# Changing a nanobody's loops against a phage DUF7352 protein

The starting design is a 118-residue nanobody (VHH), and it has no reliably modelled position on its target, so there are no contacts to describe at the outset. The target is a DUF7352 domain-containing protein from unclassified Caudoviricetes, and the sequence shown may be just one domain of it. Nobody has made or assayed these binders, and every structure and binding effect here is a computed prediction.

Target sequence: MITIWKYTVPVTDSTGFIVKDAKLICVLSAALTPNTDPRKHEIDIWVVVDRSQITEPLTVPIEIRGTGNPLFEVGDFIGTVRDGDFLVWHVFTGADFKGWKVANYG

Starting nanobody: QVQLVQSGGGLVQAGGSLRLSCAASVRRFSSLSFGWYRQAPGKQRELVADIDRDGSTDYADSGKGRFTISRDNAKNTVYLQMNRLKPEDTAVYYCHAFGPDNGEDSAWGQGTQVTVSS

Predicted structure:
């Protein structure tokens, strides 16, 4: 009962999502959310969950940084995404949310 | 917004059978996956069975061989056939819908009581 779920977050310095109704196993990757509105800047983040286990809701903190911006207060690196021709976002977990890039099925 | 309406629970003797139904009020039924969960008094809600969009199924050990999940895309309904019921199967049963965008596709049914007398 292991599967992949997707969450969408806005492009902001600090954001996050809540994993509920399943156990978070690991964080996979990030990509720009497809959108027809050019003013919407959002990022999709994929995670692996175990639906056979319902744990307490878990907030997954997300930190997003543009190229050239100061880099501090970040955790695990998730990915780098291009946002049109000129914007590039680097996506991390929060500083205290490390060790989630390695799958732990047990 | 997915809305789920459950029916088919009740009181049954041990060794008996029940079929639970979960009707969805959406046009996107065939794009969703579903699960049946149960929660006994004083216990956490646990997954019993699930069914993917393509009809693939999986079962928790507690109901494996006795419970069958199925879906009827024409009726927008998911079923749980429960056979050889035991007193430890007594719980409130919930259906849960989920899809590729969990934040927008997730929904719970209202719950239905199943009581198995010894």
């Amino acid at each position: 009962m292991i599967t992949i779920w997707k969450y969408t977050v806005p492009v902001t310095d600090s954001t996050g999502f809540i994993v509920k109704d399943a156990k978070l196993i690991c964080v996979l990757s990030a990509a720009l959310t497809p959108n027809t509105d050019p003013r919407k800047h959002e990022i999709d983040i994929w995670v692996v969950v175990d639906r056979s286990q319902i744990t307490e809701p878990l907030t997954v903190p997300i930190e997003i940084r543009g190229t050239g911006n100061p880099l501090f207060e970040v955790g695990d690196f998730i990915g780098t995404v291009r946002d049109g021709d000129f914007l590039v976002w680097h996506v991390f977990t929060g500083a205290d949310f490390k060790g989630w890039k390695v799958a732990n099925y047990g | 917004q997915v809305q789920l309406v459950q029916s088919g629970g009740g009181l049954v003797q041990a060794g008996g059978s029940l079929r639970l139904s979960c009707a969805a009020s959406v046009r996107r039924f065939s794009s969703l996956s579903f699960g049946w969960y149960r929660q006994a008094p004083g216990k956490q809600r646990e997954l019993v069975a699930d069914i993917d969009r393509d009809g693939s199924t999986d079962y928790a050990d507690s109901g494996k061989g006795r419970f069958t999940i199925s879906r009827d895309n024409a009726k927008n309904t998911v079923y749980l056939q429960m056979n050889r019921l035991k007193p430890e199967d007594t719980a409130v049963y919930y259906c849960h819908a989920f899809g590729p965008d969990n934040g927008e596709d997730s929904a719970w049914g209202q719950g239905t009581q199943v009581t198995v007398s010894s």

Residues are numbered sequentially along each chain, without an antibody numbering scheme. All changes are in the nanobody. Each variant is built on and compared with the baseline, meaning the best design up to that point.

## D101->E

Lengthening this CDR3 acid by one methylene leaves predicted binding about where it was. E101 forms a salt bridge with target K6, a natural partner for a carboxylate, whereas D101 has no dependable placement to compare with. A plausible charge pair is not enough to lift the design, and the starting sequence remains the baseline.

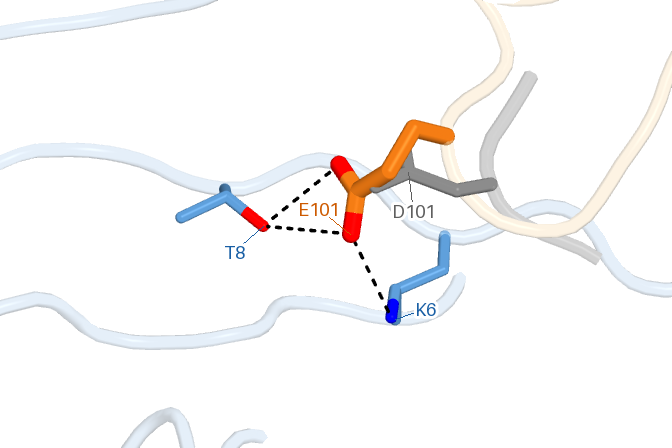
D101->E is shown near target K6 and T8, with the old side chain in gray, the new one in orange and target residues in blue. The close-ups each come from a single predicted structure, whose polar contacts are dashed; the description keeps to bonds found in a majority of the models.

## F98->Y

By the score, tyrosine at this CDR3 position is roughly level with phenylalanine. Y98 rests against target W5 and R51 and hydrogen-bonds to R51, contacts that cannot be assigned for F98 in the unsettled starting model. An aromatic ring suits both an indole and the flat end of an arginine, but the contacts bring no clear advantage, so F98 stays.

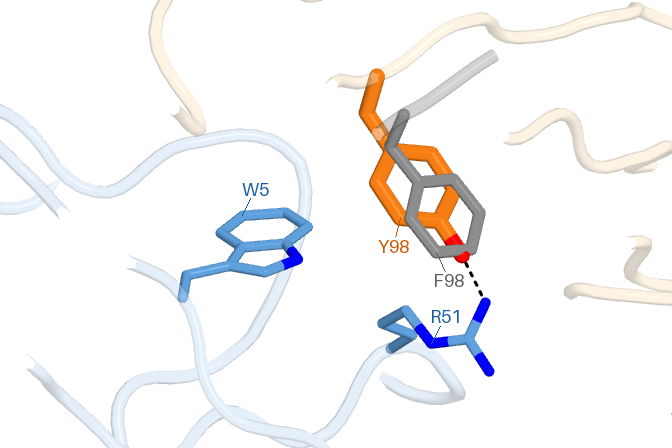
F98->Y is shown with target W5 and R51.

## D50->N

Swapping this CDR2 acid for its amide makes little difference to predicted binding. N50 hydrogen-bonds to target R51, which a neutral amide can do through its oxygen. With no trustworthy pose for D50, there is no telling whether that replaces an earlier interaction. The baseline keeps D50.

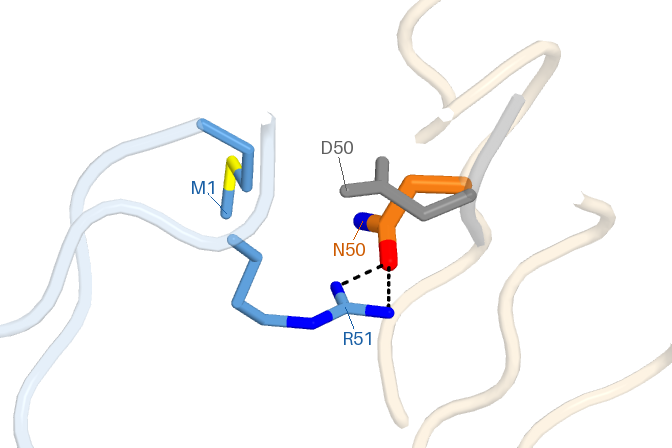
D50->N is shown with target M1 and R51.

## D50->M, Y59->F and F98->D

This variant is predicted to bind worse. It removes an acid and a hydroxyl from CDR2 and replaces a CDR3 ring with an acid. Neither it nor the baseline settles convincingly on the target, so contacts cannot explain the decline or pin it on one change. All three are dropped.

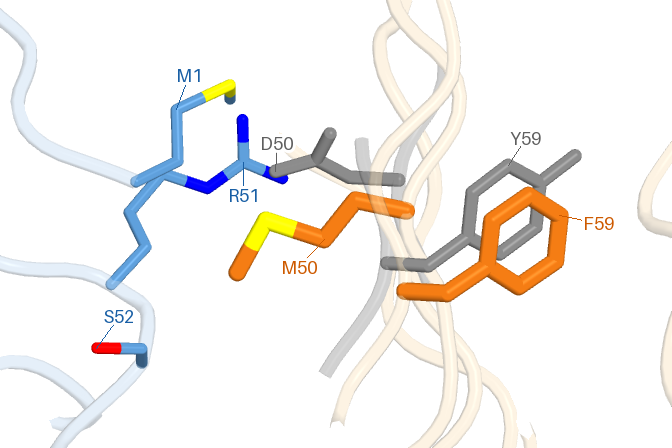
D50->M and Y59->F are shown with target M1, R51 and S52.

## F98->L

Leucine at position 98 is predicted to weaken binding. It keeps the site hydrophobic while replacing a flat ring with a smaller, forked side chain. The pose is uncertain both before and after, which leaves the cause unknown, but hydrophobicity alone seems not to be enough here. F98 is retained.

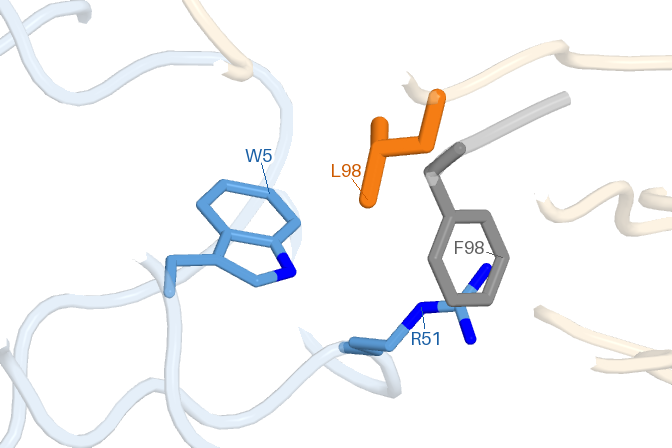
F98->L is shown with target W5 and R51.

## D50->R, D58->N and N102->Y

Together these changes are inferior by the score. CDR2 loses two acids and gains a positive charge, while CDR3 gains an aromatic ring. Extra positive charge could be unwelcome near target K6 or R51, but that is a guess, since the model again gives no reliable arrangement. The baseline is unchanged.

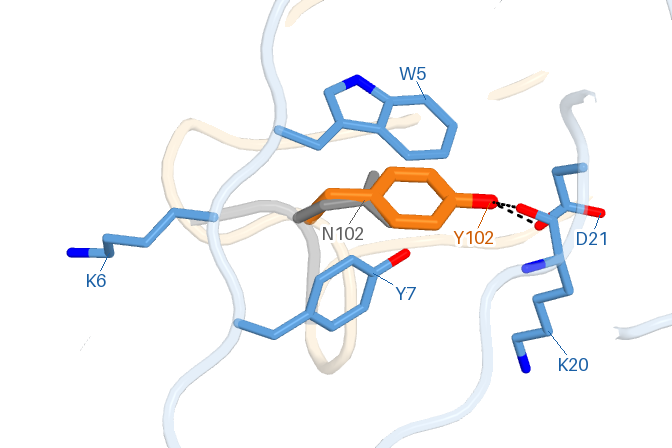
N102->Y is shown with target W5, K6, Y7, K20 and D21.

## F98->Q

Glutamine at position 98 is predicted to bind about as well as phenylalanine. The nanobody still has no well-defined place on the target. A polar amide holding level where leucine falls behind suggests that hydrophobicity is a poor guide to this position in the starting design. The change is not kept.

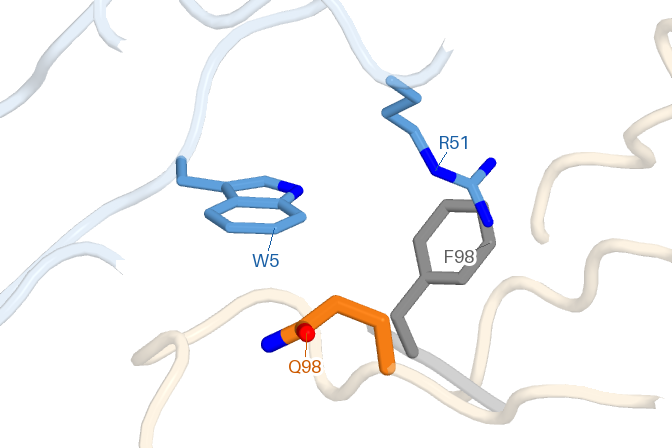
F98->Q is shown with target W5 and R51.

## D50->G, Y59->M and N102->K

The prediction for this trio is weaker binding. CDR2 gives up an acid and an aromatic ring, and CDR3 picks up a lysine. The net charge again moves in the positive direction, though without a dependable pose neither charge nor any single change can be blamed. None is carried forward.

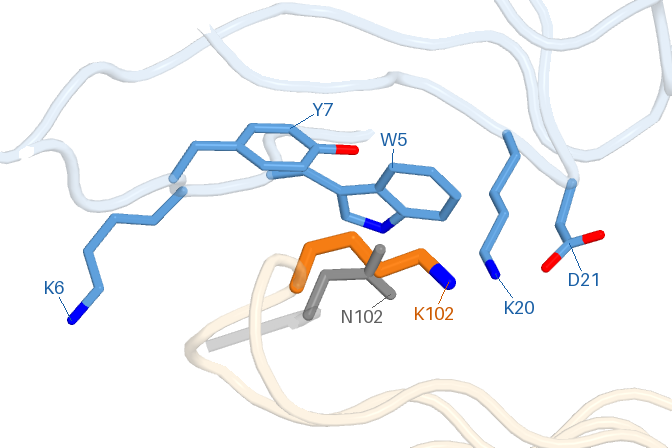
N102->K is shown with target W5, K6, Y7, K20 and D21.

## D58->V

Valine at this CDR2 position neither strengthens nor weakens predicted binding appreciably. A small hydrophobic group replaces an acid, and the placement stays as uncertain as before. Removing this charge does not by itself settle the complex, so the starting design continues as the baseline.

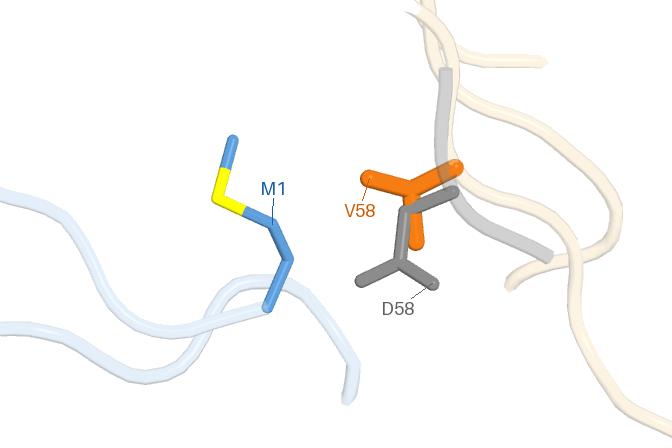
D58->V is shown with target M1.

## R28->D, D58->E and G103->P

This combination is predicted to bind far better. Where the baseline has no clear pose, the variant has identifiable contacts. P103 in CDR3 lies against target W5, K6 and Y7, consecutive residues of a strand. E58 in CDR2 leans on target M1, while D28 in CDR1 makes no lasting contact with the target.

Replacing glycine with proline restricts the backbone and supplies a nonpolar ring suited to aromatic neighbors, so it may help CDR3 settle along the strand. Glutamate reaches farther than aspartate, and R28->D makes the nanobody more negative. The changes arrive together, however, so none can take the credit alone. All three enter the new baseline.

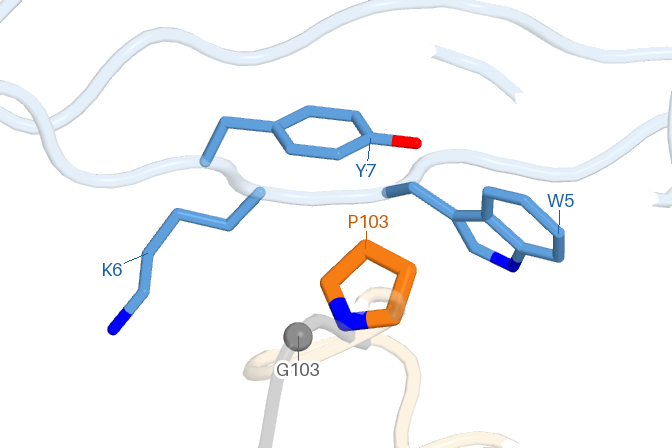
G103->P is shown with target W5, K6 and Y7.

## F98->W

Enlarging the ring at position 98 is predicted to weaken binding. W98 sits against target W5 and R51, just as F98 does in the baseline. Elsewhere, nanobody E104 gains a hydrogen bond to the backbone of target I18, while nanobody D50 loses touch with target M1. The bulkier indole may shift the nanobody without finding any new partner of its own. F98 stays.

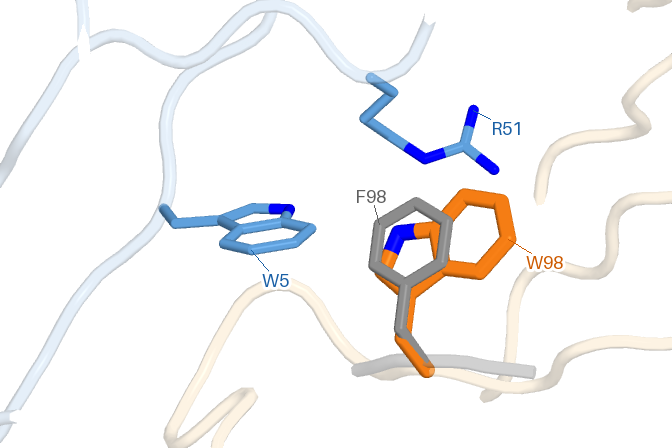
F98->W is shown with target W5 and R51.

## P100->D

The variant with aspartate at this CDR3 position is inferior by the score. Both P100 and D100 make a backbone-to-backbone hydrogen bond with target K6, so the contacts do not account for the loss. Proline may hold the loop in a shape suited to that bond, while aspartate adds flexibility and a charge with no evident partner. The baseline keeps P100.

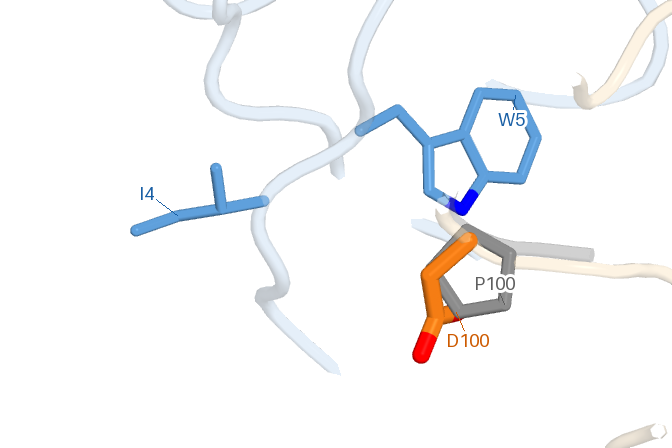
P100->D is shown with target I4 and W5.

## S33->D, F98->V and S106->Y

Predicted binding is far worse with these three changes. In CDR1, S33 has no persistent target contact, whereas D33 forms a salt bridge with target R51. In CDR3, V98 keeps the contacts F98 makes with target W5 and R51. S106 hydrogen-bonds to target D21, but Y106 finds no stable partner.

A short serine can place its hydroxyl beside a carboxylate where a long tyrosine may overshoot, which makes the lost bond one possible cause. This variant cannot separate the three effects, but it shows that a new salt bridge can accompany a large predicted loss. The set is discarded.

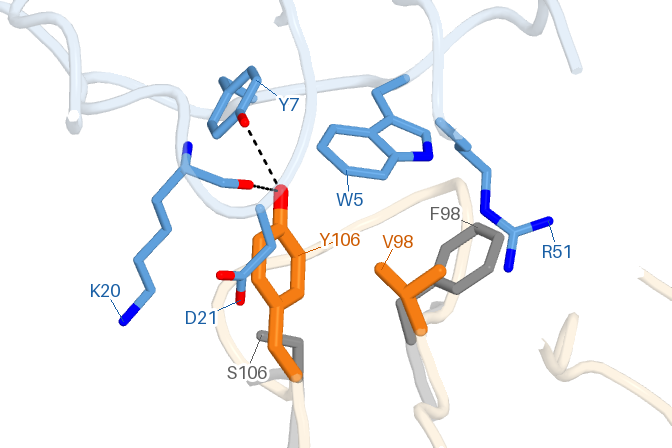
F98->V and S106->Y are shown with target W5, Y7, K20, D21 and R51.

## F34->D

An acid at this CDR1 position is predicted to bind worse. F34 only grazes target R51, and so does D34, leaving little at the interface to explain the result. This position usually points into a nanobody's core, so replacing a hydrophobic ring with a charge may disturb the support for the loops. F34 is retained.

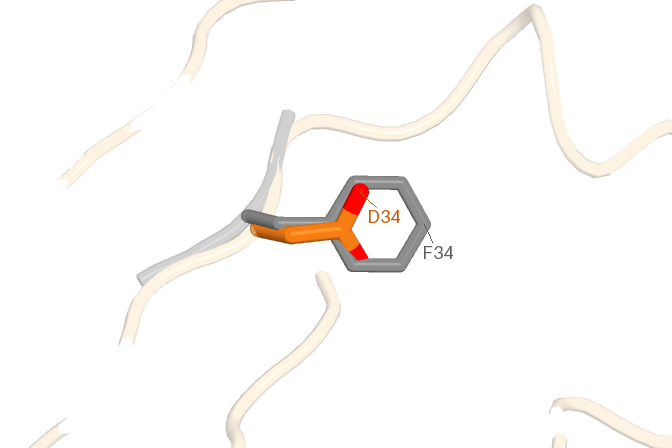
F34->D is shown, with no target residue close enough to be drawn.

## F98->V

On its own, valine at position 98 is predicted to strengthen binding. F98 touches target W5 and R51, whereas V98 touches only W5, so the gain comes without an added contact. Valine is compact, branches close to the backbone and favors an extended chain, which may suit this part of CDR3. Shape is a likelier explanation than simply being smaller and hydrophobic, since leucine fares worse, albeit in the starting design.

The result also suggests that the large loss in the earlier trio comes from S33->D, S106->Y or an interaction among the changes. V98 joins the baseline.

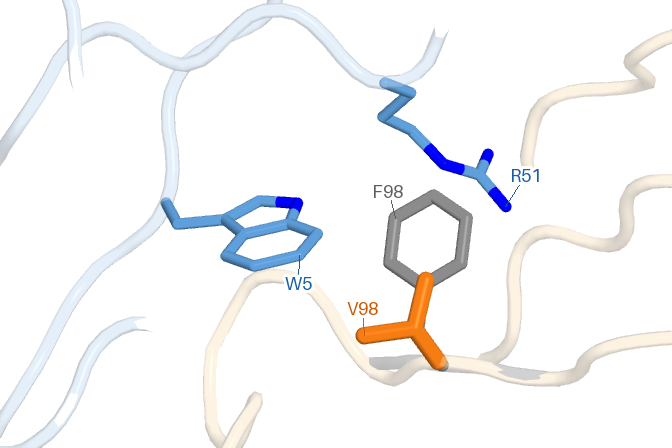
F98->V is shown with target W5 and R51.

## S33->A, V98->M and P103->K

This variant is far inferior by the score. In the baseline, S33 just brushes target R51, V98 rests on target W5, and P103 covers target W5, K6 and Y7. After the changes, the model no longer places the nanobody with any certainty.

Two compact CDR3 residues become long and flexible, and one brings a positive charge near target K6. Either could unsettle the fit along the strand, and a contribution from S33->A cannot be excluded. The baseline stands.

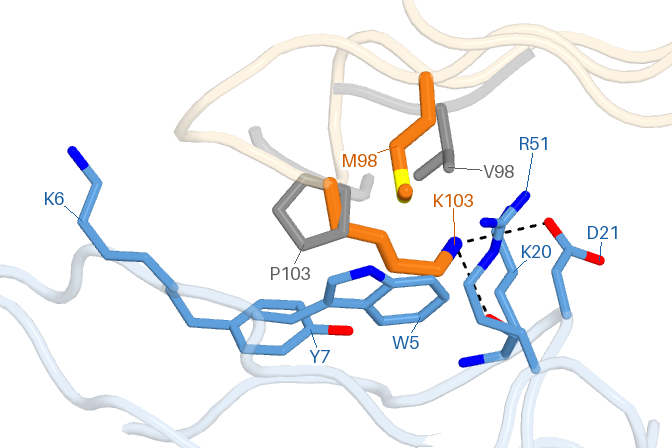
P103->K and V98->M are shown with target W5, K6, Y7, K20, D21 and R51.

## D101->T

Threonine at position 101 is predicted to bind far worse. D101 lies against target K6, and T101 keeps that contact while adding a hydrogen bond to it. The rest of the loop rearranges, however. Nanobody N102 now touches target W5 and Y7 and takes over the backbone hydrogen bond to target K6 from nanobody P100. Nanobody P103 leaves target W5, and nanobody H96 loses its hydrogen bond to target D21.

CDR3 appears to slip along the strand into a less favorable alignment. An acid may help position it beside the lysine, which would fit the neutral result for glutamate in the starting design. D101 stays.

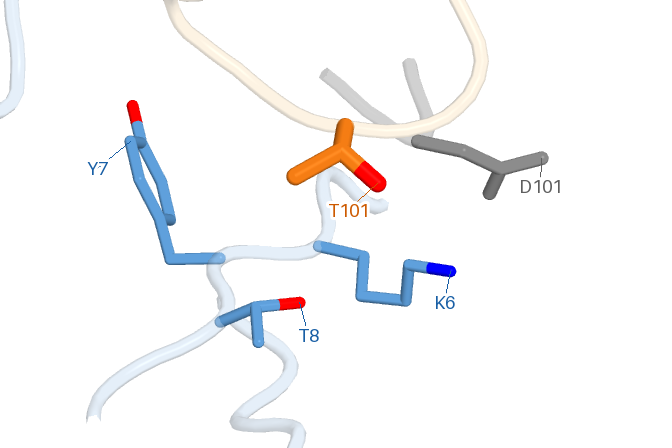
D101->T is shown with target K6, Y7 and T8.

## G99->N

Asparagine at this CDR3 position is superior by the score. Neither G99 nor N99 keeps a steady contact with the target, so direct interactions do not explain the gain. The position lies between V98 and P100, which both engage the target strand, and asparagine may steady that stretch by allowing less backbone freedom than glycine. N99 is carried into the baseline.

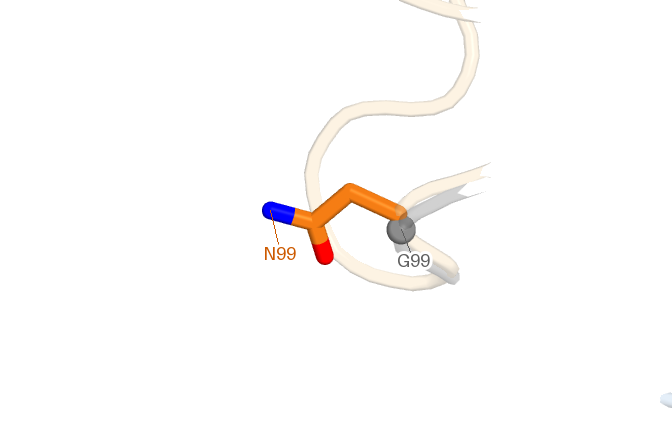
G99->N is shown, with no target residue near enough to appear.

## D50->G

Removing the side chain at position 50 leaves predicted binding essentially unchanged. D50 presses against target M1 and forms a salt bridge with target R51, while G50 has only a faint contact with M1. Nanobody L47 also loses its contact with target R51. The salt bridge therefore appears to add little on balance, in keeping with the neutral result for asparagine earlier. The baseline keeps D50.

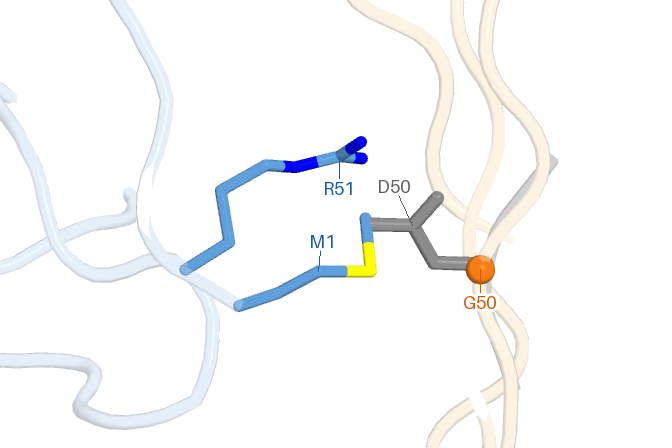
D50->G is shown with target M1 and R51.

## The best design overall

The best design carries R28->D, D58->E, F98->V, G99->N and G103->P. It is predicted to bind far better than the starting nanobody, and its interface is modelled with confidence.

Final nanobody: QVQLVQSGGGLVQAGGSLRLSCAASVRDFSSLSFGWYRQAPGKQRELVADIDRDGSTEYADSGKGRFTISRDNAKNTVYLQMNRLKPEDTAVYYCHAVNPDNPEDSAWGQGTQVTVSS

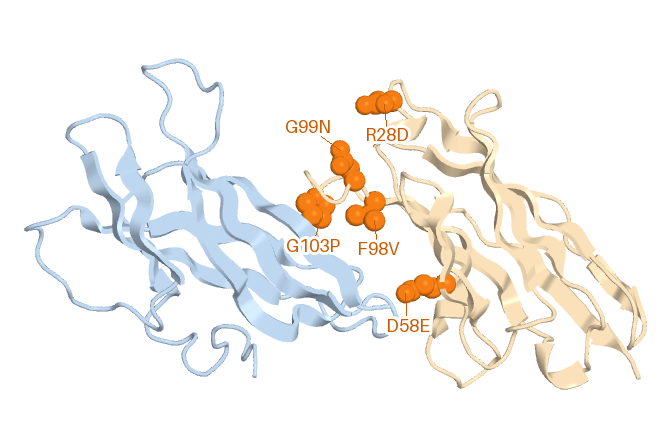
The whole final complex is shown with the target in pale blue, the nanobody in pale orange and the side chains that differ from the start as orange spheres.

## What this target wants from a binder

The predictions favor a well-shaped CDR3 laid against the target strand at W5, K6 and Y7. On the nanobody, that means a compact valine at 98 against target W5, a proline at 100 whose backbone bonds to target K6, and an acid at 101 beside the same lysine. P103 covers all three target residues, though its contribution is never isolated. Nanobody E104 touches target Y7 and hydrogen-bonds to the backbone of target I18. At nanobody position 99, asparagine is favored over glycine despite making no steady contact.

The target's loops supply the rest of the modelled interface. Target D21 is met by hydrogen-bond donors, namely nanobody H96, S106 and framework W108. Target I54 is covered by the large framework side chains Y37, R45 and W108, and Y37 also bonds to the backbone of target R51. Nanobody L47 lies against target M1, R51 and S52, with D50 and E58 also touching M1. These framework positions are never varied, and the salt bridge from nanobody D50 to target R51 appears dispensable.

The predictions disfavor tryptophan or leucine at nanobody position 98, threonine at 101, and aspartate at 34 or 100. Tyrosine at 106 and lysine at 103 deserve caution, although each appears only alongside other changes. Above all, the models favor preserving the shape and alignment of CDR3 over adding a single salt bridge or hydrogen bond.